# Designing an antibody against a cold shock domain protein

The target is a cold shock domain-containing protein from Fibrobacter sp.

Target sequence: MPSGRVRFFNDIIGSGFIESECEPGVIRFSYRDISKTGYRIVNEGQRVAFKLLRTERGPVAVEIIPEADQQ

Starting antibody Fv, with heavy (H:) and light (L:) chains each numbered sequentially: VH: QVQLQQSGAELVRPGASVTLSCKASGYPFTNFRIHWVKQTPVHGLEWIGTIIPLYDSTAYNQKFKGKAILTAGKSSSTAYMELRSLTSEDSAVYYCTGARPGAVYWGQGTLVTVSA VL: DVVMTQTPLSLPVSLGDQASISCRSSQSLVDQFGNTYLHWYLQKPGQSPNLLIYKASDRASGVPDRFSGSGSGTDFTLKISRVEAEDLGVYFCSQTLQIPTTFGGGTKLEIK

All structures and binding effects here come from computation rather than measurement.

## The heavy-chain loops and their light-chain neighbours

Problem: H:Arg33, in CDR-H1, forms a salt bridge with the target's Glu44 and hydrogen-bonds to Asn43 and the Phe9 and Val42 backbones. H:Pro101 meets target Ile13, Gly14 and Tyr31, L:Lys55 meets Ile13, and L:Leu97 meets Phe8. Does H:p.Arg33Met + H:p.Pro101Val + L:p.Lys55Phe + L:p.Leu97Ser enhance predicted affinity over the starting design?

Solution: No, predicted affinity is greatly diminished, and the mutant cannot be placed reliably. Methionine cannot replace arginine's polar bonds, but any of the changes could contribute.

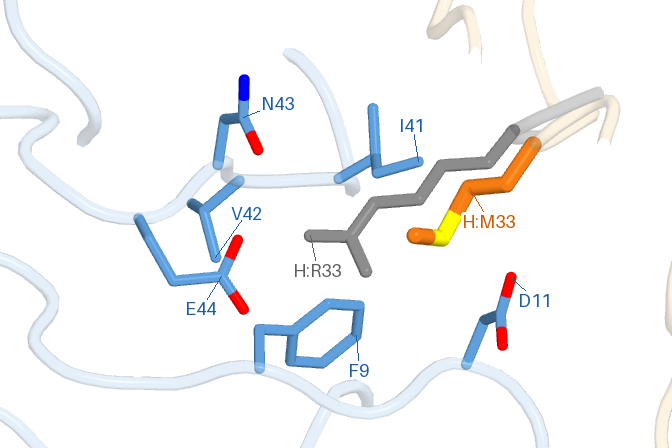
H:p.Arg33Met, overlaid on the earlier pose near Phe9, Val42, Asn43 and Glu44, with the old side chain gray, the new orange and target residues blue. Throughout, dashed lines are the polar contacts of just the one model drawn; a bond that most other predictions lack is treated as absent in the text.

Problem: In CDR-H2, H:Tyr55 rests against target Gln46 and H:Ser57 grazes Asn43. In CDR-H3, H:Ala99 contacts Asp11 and H:Gly102 bonds backbone to backbone with Ile12. What is your call on H:p.Tyr55Leu + H:p.Ser57Leu + H:p.Ala99Ser + H:p.Gly102Arg: keep, cut or indifferent?

Solution: Cut; predicted binding worsens sharply. No dependable pose emerges, though one possibility is that arginine crowds the backbone's close approach to Ile12.

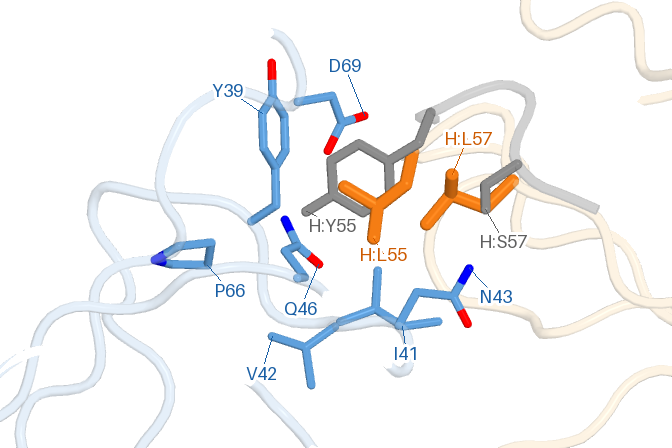
H:p.Tyr55Leu + H:p.Ser57Leu, overlaid on the earlier pose near Ile41, Asn43 and Gln46.

Problem: L:Phe33, in CDR-L1, lies against target Phe17, Val26 and Arg28, while L:Thr96, in CDR-L3, hydrogen-bonds to Asn10 through side chain and backbone. Changing these along with H:Arg33 and H:Ser57, is H:p.Arg33Leu + H:p.Ser57His + L:p.Phe33Lys + L:p.Thr96Val predicted to bind more or less avidly?

Solution: Much less avidly, by prediction, and its placement is uncertain. Valine lacks threonine's hydroxyl and lysine may repel Arg28, but neither effect is isolated.

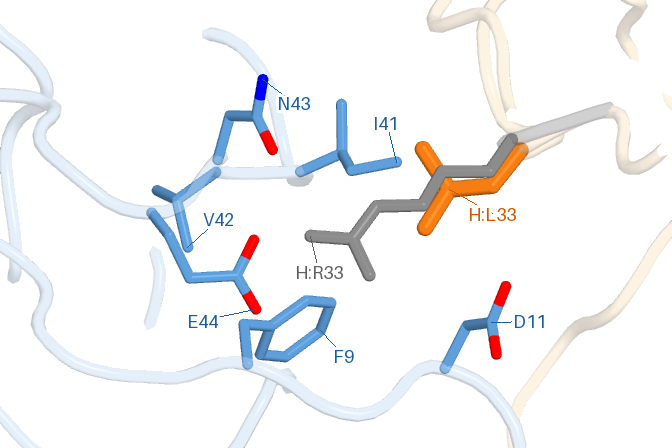
H:p.Arg33Leu, overlaid on the earlier pose near Phe9, Asp11, Asn43 and Glu44.

Problem: Near H:Pro101, H:Val104 contacts target Ile12. L:Gln32 and L:Thr36 only brush Val26 and Ile13, respectively. Does H:p.Pro101Ile + H:p.Val104Phe + L:p.Gln32Pro + L:p.Thr36Ala enhance predicted affinity?

Solution: No, predicted affinity falls steeply. Added bulk might distort CDR-H3, but there is no trustworthy pose to check this against.

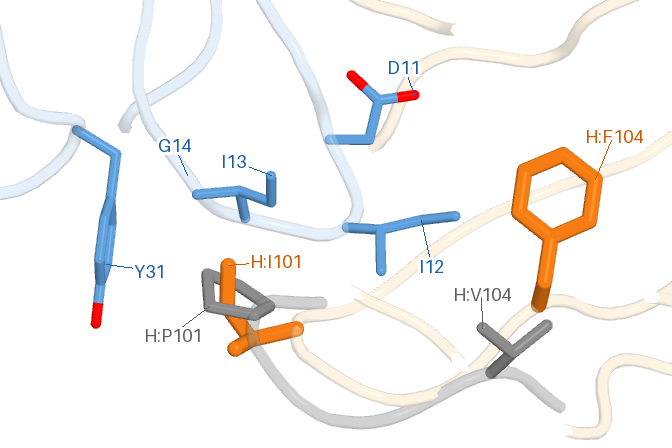
H:p.Pro101Ile + H:p.Val104Phe beside Ile12, Ile13, Gly14 and Tyr31.

## Around the target's Asn10 to Ile13 stretch

Problem: L:Lys55, in CDR-L2, leans on target Ile13. Would you keep, cut or be indifferent to L:p.Lys55Met?

Solution: Indifferent; predicted binding is flat, so the starting design stays. Methionine retains the Ile13 contact, suggesting that the side chain's carbons matter more than its charge. New, distant heavy-chain contacts with target Tyr39, Asn43 and Glu44 bring no evident benefit.

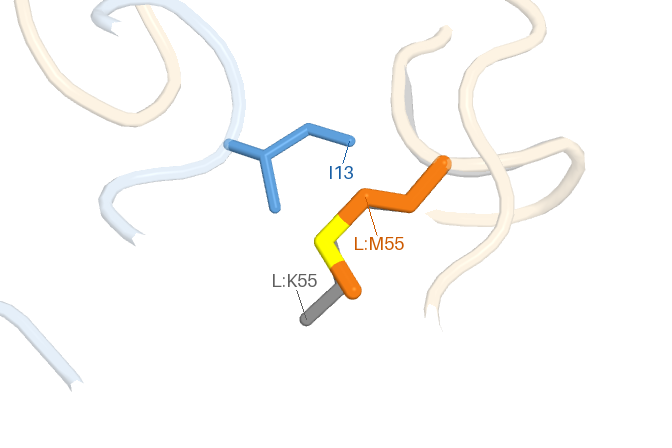
L:p.Lys55Met beside Ile13, with the old binder overlaid on the new pose.

Problem: H:Asn31 skims target Ile41, and H:His35 hydrogen-bonds to Asp11. With H:Arg33 and H:Pro101 also replaced, is H:p.Asn31Trp + H:p.Arg33His + H:p.His35Lys + H:p.Pro101Tyr predicted to bind more or less avidly?

Solution: About equally avidly in the model, and it is not carried forward. H:Trp31 reaches target Gly38 and Tyr39, H:Lys35 forms a salt bridge with Asp11, and H:Tyr101 bonds to the Asp11 and Arg40 backbones. H:His33 keeps the Val42 bond but gives up Asn43 and Glu44, so gains and losses may cancel.

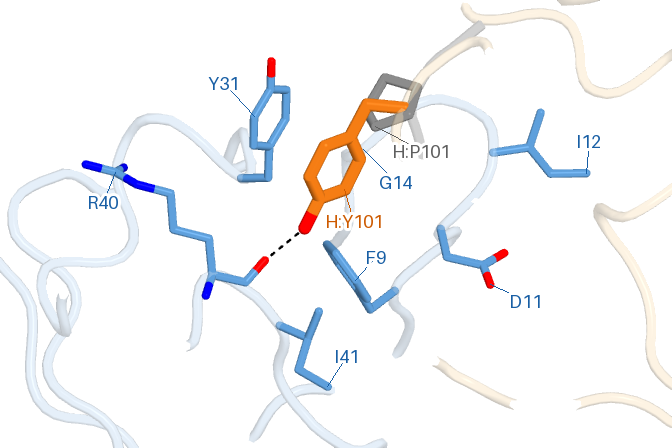
H:p.Pro101Tyr among Phe9, Asp11, Gly14, Tyr31 and Arg40.

Problem: H:Arg33 still holds target Phe9, Val42, Asn43 and Glu44. Does H:p.Arg33Asp alone enhance predicted affinity?

Solution: No, predicted affinity is greatly diminished, and no reliable pose remains. Aspartate probably both forfeits arginine's bonds and repels the target's Asp11 and Glu44.

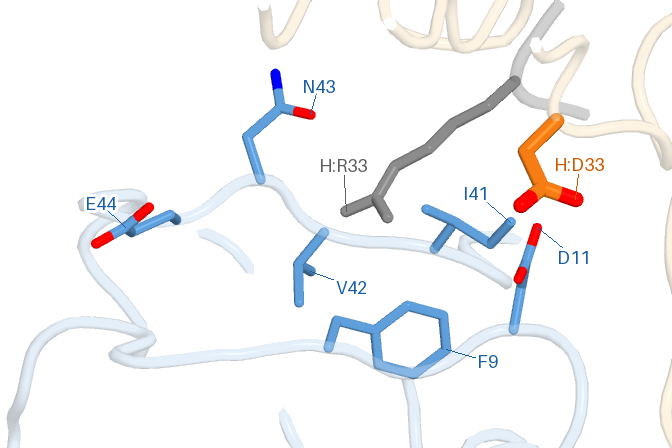
H:p.Arg33Asp near Phe9, Asp11, Asn43 and Glu44.

Problem: L:Tyr37 spans target Phe8, Asn10 and Ile13, whereas H:Leu54 has no consistent partner. Changing these with H:Ser57 and H:Gly102 gives H:p.Leu54Phe + H:p.Ser57Met + H:p.Gly102Ser + L:p.Tyr37Ile. Keep, cut or indifferent?

Solution: Cut; predicted binding worsens greatly, leaving the pose unresolved. Losing tyrosine's broad ring or glycine's flexibility could be responsible.

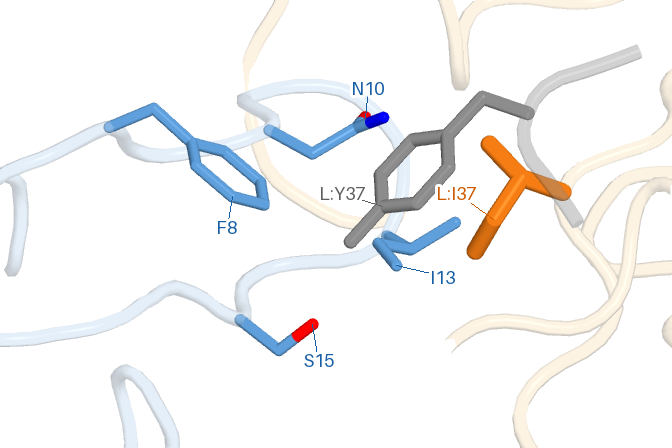
L:p.Tyr37Ile near Phe8, Asn10 and Ile13.

Problem: H:Ala99 and H:Val104 contact target Asp11 and Ile12, L:Gln32 grazes Val26, and L:Leu97 touches Phe8. Is H:p.Ala99Met + H:p.Val104Glu + L:p.Gln32Glu + L:p.Leu97Ala predicted to bind more or less avidly?

Solution: Less avidly, the prediction says, without a firm pose. A charged glutamate against hydrophobic Ile12 is one plausible cost.

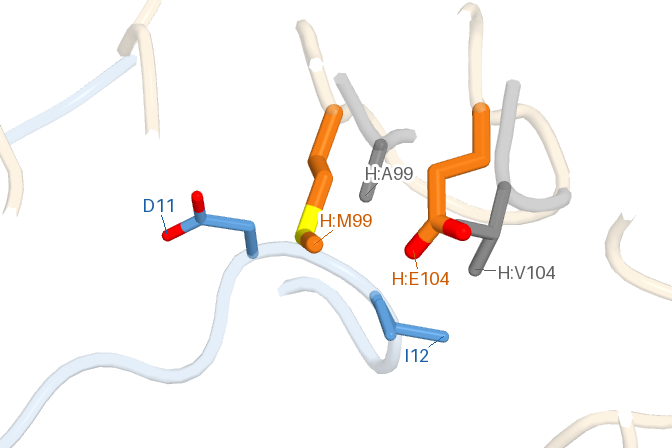
H:p.Ala99Met + H:p.Val104Glu beside Asp11 and Ile12.

Problem: L:Thr96 makes its hydrogen bonds with target Asn10. Does L:p.Thr96His enhance predicted affinity?

Solution: No, predicted affinity is diminished and the placement becomes doubtful. The larger ring likely cannot reproduce the bonding geometry of a small hydroxyl.

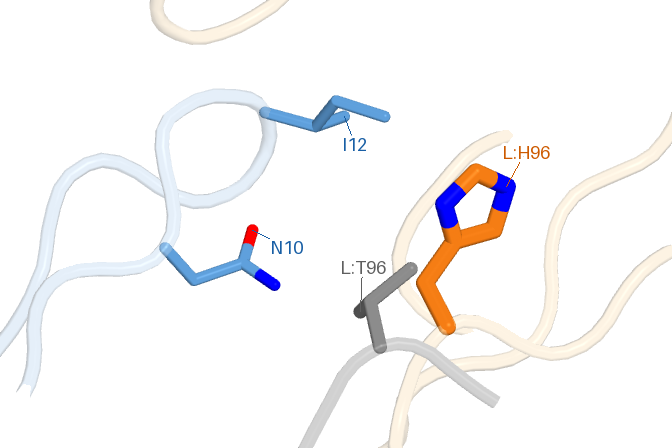
L:p.Thr96His near Asn10 and Ile12.

Problem: H:Ala99 offers just a methyl group to target Asp11. Is H:p.Ala99Thr one to keep, cut or treat with indifference?

Solution: Keep; predicted binding improves, making this the best design so far. Threonine touches both Asp11 and Ile12, probably filling spare room with its short branch. H:Arg33 trades its Glu44 salt bridge for one with Asp11 and releases Phe9, while H:Thr30 reaches Tyr39 and H:Tyr55 reaches Val42.

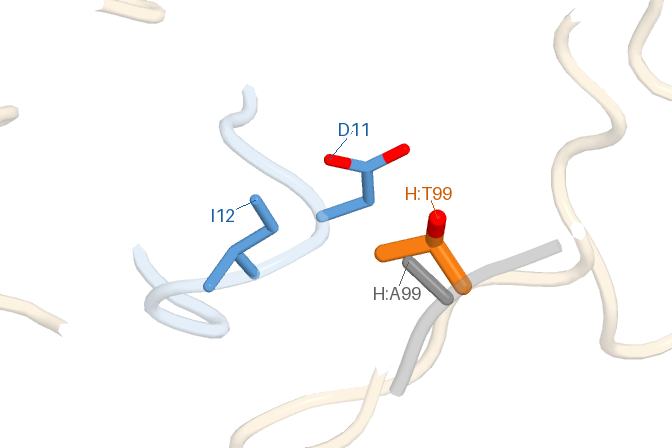
H:p.Ala99Thr beside Asp11 and Ile12.

## The flanks of the site

Problem: H:Arg33 now pairs with target Asp11. H:Phe32 brushes Ile41, L:Asn35 brushes Ser15, and L:Ile99 has no steady contact. Is H:p.Phe32Leu + H:p.Arg33Thr + L:p.Asn35Asp + L:p.Ile99Lys predicted to bind more or less avidly than the best design so far?

Solution: More avidly in the model, and these changes all join H:Thr99 in the best design so far. L:Asp35 forms a salt bridge with target Arg28, and L:Lys99 forms one with Glu44. H:Thr33 touches Asp11 without a charge pair, H:Leu32 stays peripheral, and H:Ile52 leaves Asn43. The new bridges may outweigh the lost one, though no change is tested alone.

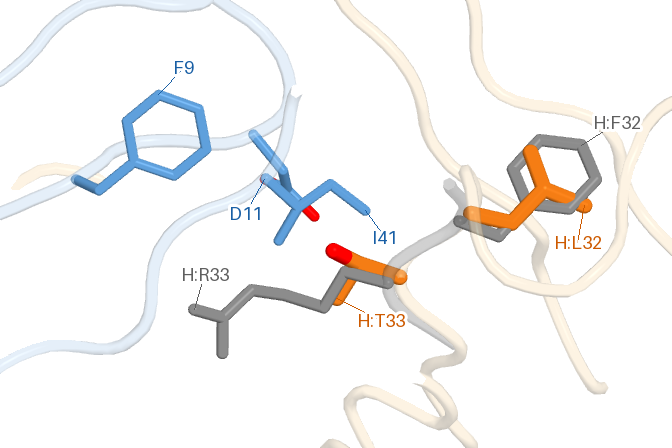
H:p.Arg33Thr + H:p.Phe32Leu near Phe9, Asp11 and Ile41.

Problem: In this design, H:Ser57 hydrogen-bonds to target Asn43. Does H:p.Ser57Leu enhance predicted affinity?

Solution: No, predicted affinity is diminished. Leucine touches Asn43 but cannot hydrogen-bond through its side chain. H:Ile52 regains Asn43, yet H:Tyr55 loses both it and Val42, suggesting that this spot suits a small polar residue.

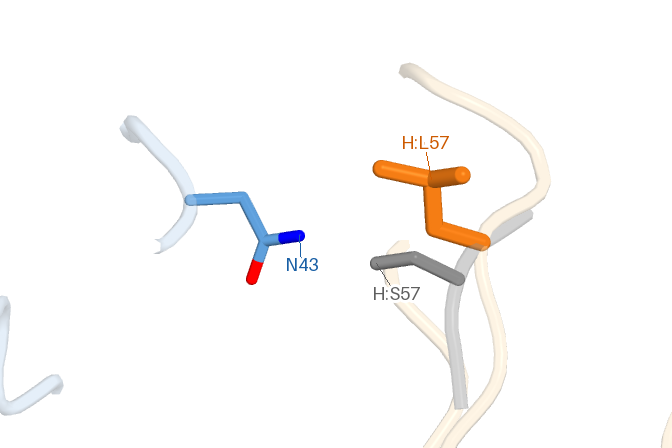
H:p.Ser57Leu beside Asn43.

Problem: H:Tyr55 now lies along target Ile41, Val42, Asn43 and Gln46, hydrogen-bonding to Gln46 and the Ile41 backbone. L:His39 contacts Ile12 and Ile13, L:Lys55 contacts Ile13, and L:Lys99 pairs with Glu44. Keep, cut or indifferent for H:p.Tyr55Val + L:p.His39Pro + L:p.Lys55Arg + L:p.Lys99Arg?

Solution: Cut; predicted binding worsens sharply. H:Val55 and L:Arg99 find no stable partner, and L:Pro39 only grazes Ile12, although L:Arg55 retains Ile13. The combined losses probably explain the drop, and preserving a charge does not guarantee its salt bridge.

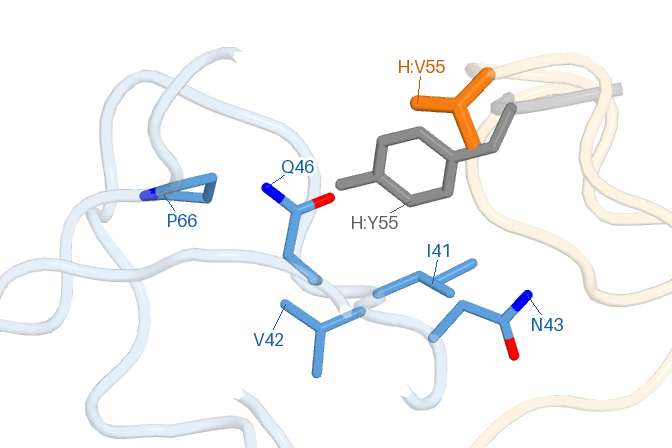
H:p.Tyr55Val near Ile41, Val42, Asn43 and Gln46.

## The heavy-chain pocket at Asp11

Problem: H:Thr33 and H:Thr99 both touch target Asp11, the latter also Ile12. L:Lys99 pairs with Glu44, and L:Ala56 has no regular contact. Is H:p.Thr33Ala + H:p.Thr99Ala + L:p.Ala56Gly + L:p.Lys99Glu predicted to bind more or less avidly?

Solution: Far less avidly, as modelled. H:Ala33 scarcely reaches Asp11, H:Ala99 loses Ile12, and H:Tyr55 lets go of Ile41. L:Glu99 cannot pair with Glu44. A looser pocket and the reversed charge probably share the cost.

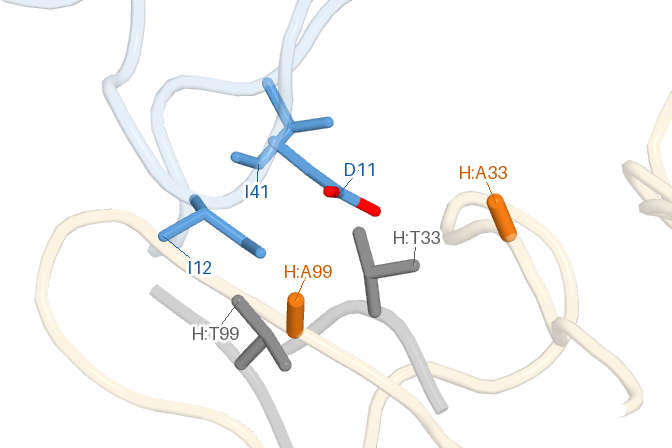
H:p.Thr99Ala + H:p.Thr33Ala near Asp11, Ile12 and Ile41.

Problem: Beside H:Thr99, H:His35 hydrogen-bonds to target Asp11. Framework residue L:Tyr54 rests on Ile12, and L:Leu97 now only skims Phe8. Does H:p.His35Tyr + H:p.Thr99Glu + L:p.Tyr54Thr + L:p.Leu97Ile enhance predicted affinity?

Solution: No, predicted affinity is greatly diminished. H:Tyr35 and H:Thr33 both hydrogen-bond to Asp11, but H:Glu99 puts a negative charge beside it, and L:Thr54 hardly reaches Ile12. Repulsion and thinner hydrophobic cover are the likely penalties.

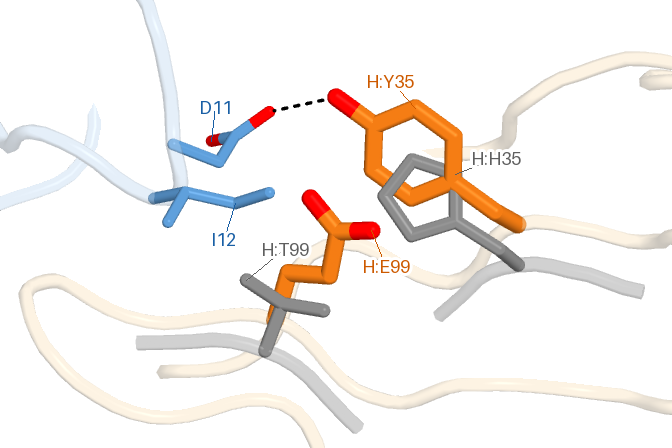
H:p.Thr99Glu + H:p.His35Tyr beside Asp11 and Ile12.

## The first light-chain loop

Problem: L:Gln32 makes only glancing contact with target Val26. What is your call on L:p.Gln32Pro: keep, cut or indifferent?

Solution: Indifferent; predicted binding is flat, and glutamine stays. Proline settles against target Phe17, and the L:Phe33 backbone bonds to Arg57, but these edge contacts seem to add little.

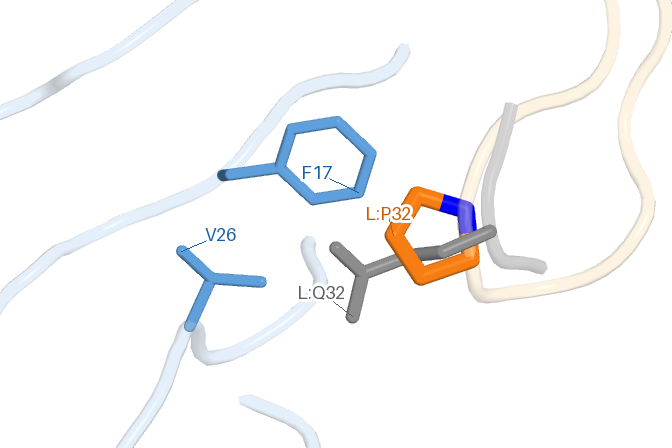
L:p.Gln32Pro near Phe17 and Val26.

Problem: L:Phe33 covers target Phe17, Val26 and Arg28. Is L:p.Phe33Asp predicted to bind more or less avidly?

Solution: Less avidly, by prediction. Aspartate gains a salt bridge with Arg28 and still touches Phe17, but loses Val26. With L:Asp35 already paired to Arg28, another acid is probably worth less than the aromatic ring.

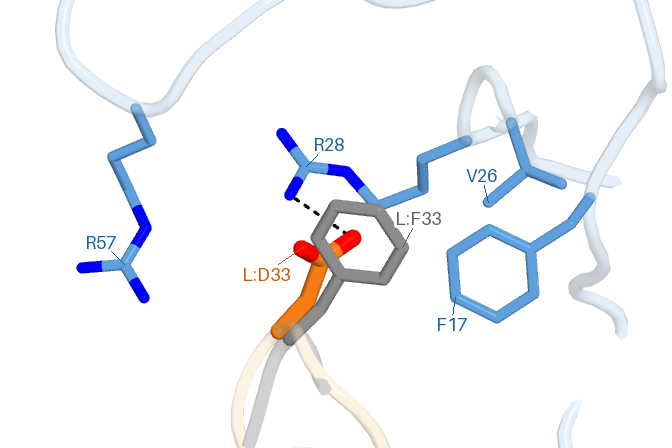
L:p.Phe33Asp near Phe17, Val26 and Arg28.

## What the target wants from a binder

The best design overall carries H:p.Phe32Leu + H:p.Arg33Thr + H:p.Ala99Thr + L:p.Asn35Asp + L:p.Ile99Lys. It is predicted to bind far better than the start, with moderate confidence in the modelled interface.

Its sequences are: VH: QVQLQQSGAELVRPGASVTLSCKASGYPFTNLTIHWVKQTPVHGLEWIGTIIPLYDSTAYNQKFKGKAILTAGKSSSTAYMELRSLTSEDSAVYYCTGTRPGAVYWGQGTLVTVSA VL: DVVMTQTPLSLPVSLGDQASISCRSSQSLVDQFGDTYLHWYLQKPGQSPNLLIYKASDRASGVPDRFSGSGSGTDFTLKISRVEAEDLGVYFCSQTLQKPTTFGGGTKLEIK

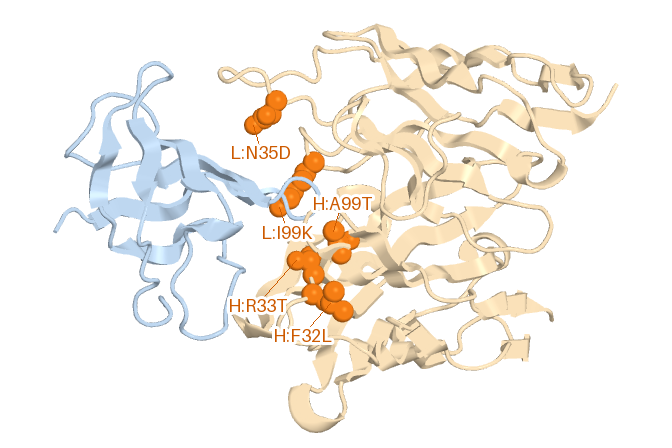
The whole final complex, with the target pale blue, the binder pale orange and side chains that differ from the start as orange spheres.

The predictions favor a close fit around the target's Asn10 to Ile13. Asp11 suits compact threonines at H:33 and H:99 and a hydrogen-bond partner at H:35, while Asn10 suits the hydroxyl of L:Thr96. Ile12 and Ile13 take hydrophobic or aromatic cover from H:Val104, L:Tyr37, L:His39 and L:Tyr54, with H:Gly102 bonding to the Ile12 backbone.

On the flanks, the predictions favor an aromatic L:Phe33 over the target's Phe17 and Val26, H:Tyr55 along Ile41 to Gln46, and a small polar H:Ser57 at Asn43. Opposite charges complete the site, with L:Asp35 at Arg28 and L:Lys99 at Glu44. Support for these pairs, and for several other positions, comes only from grouped changes.

The predictions argue against acids near the target's Asp11 or Glu44, bulky replacements for the hydroxyls at Asn10 and Asn43, and trading a well-seated aromatic ring for an extra salt bridge.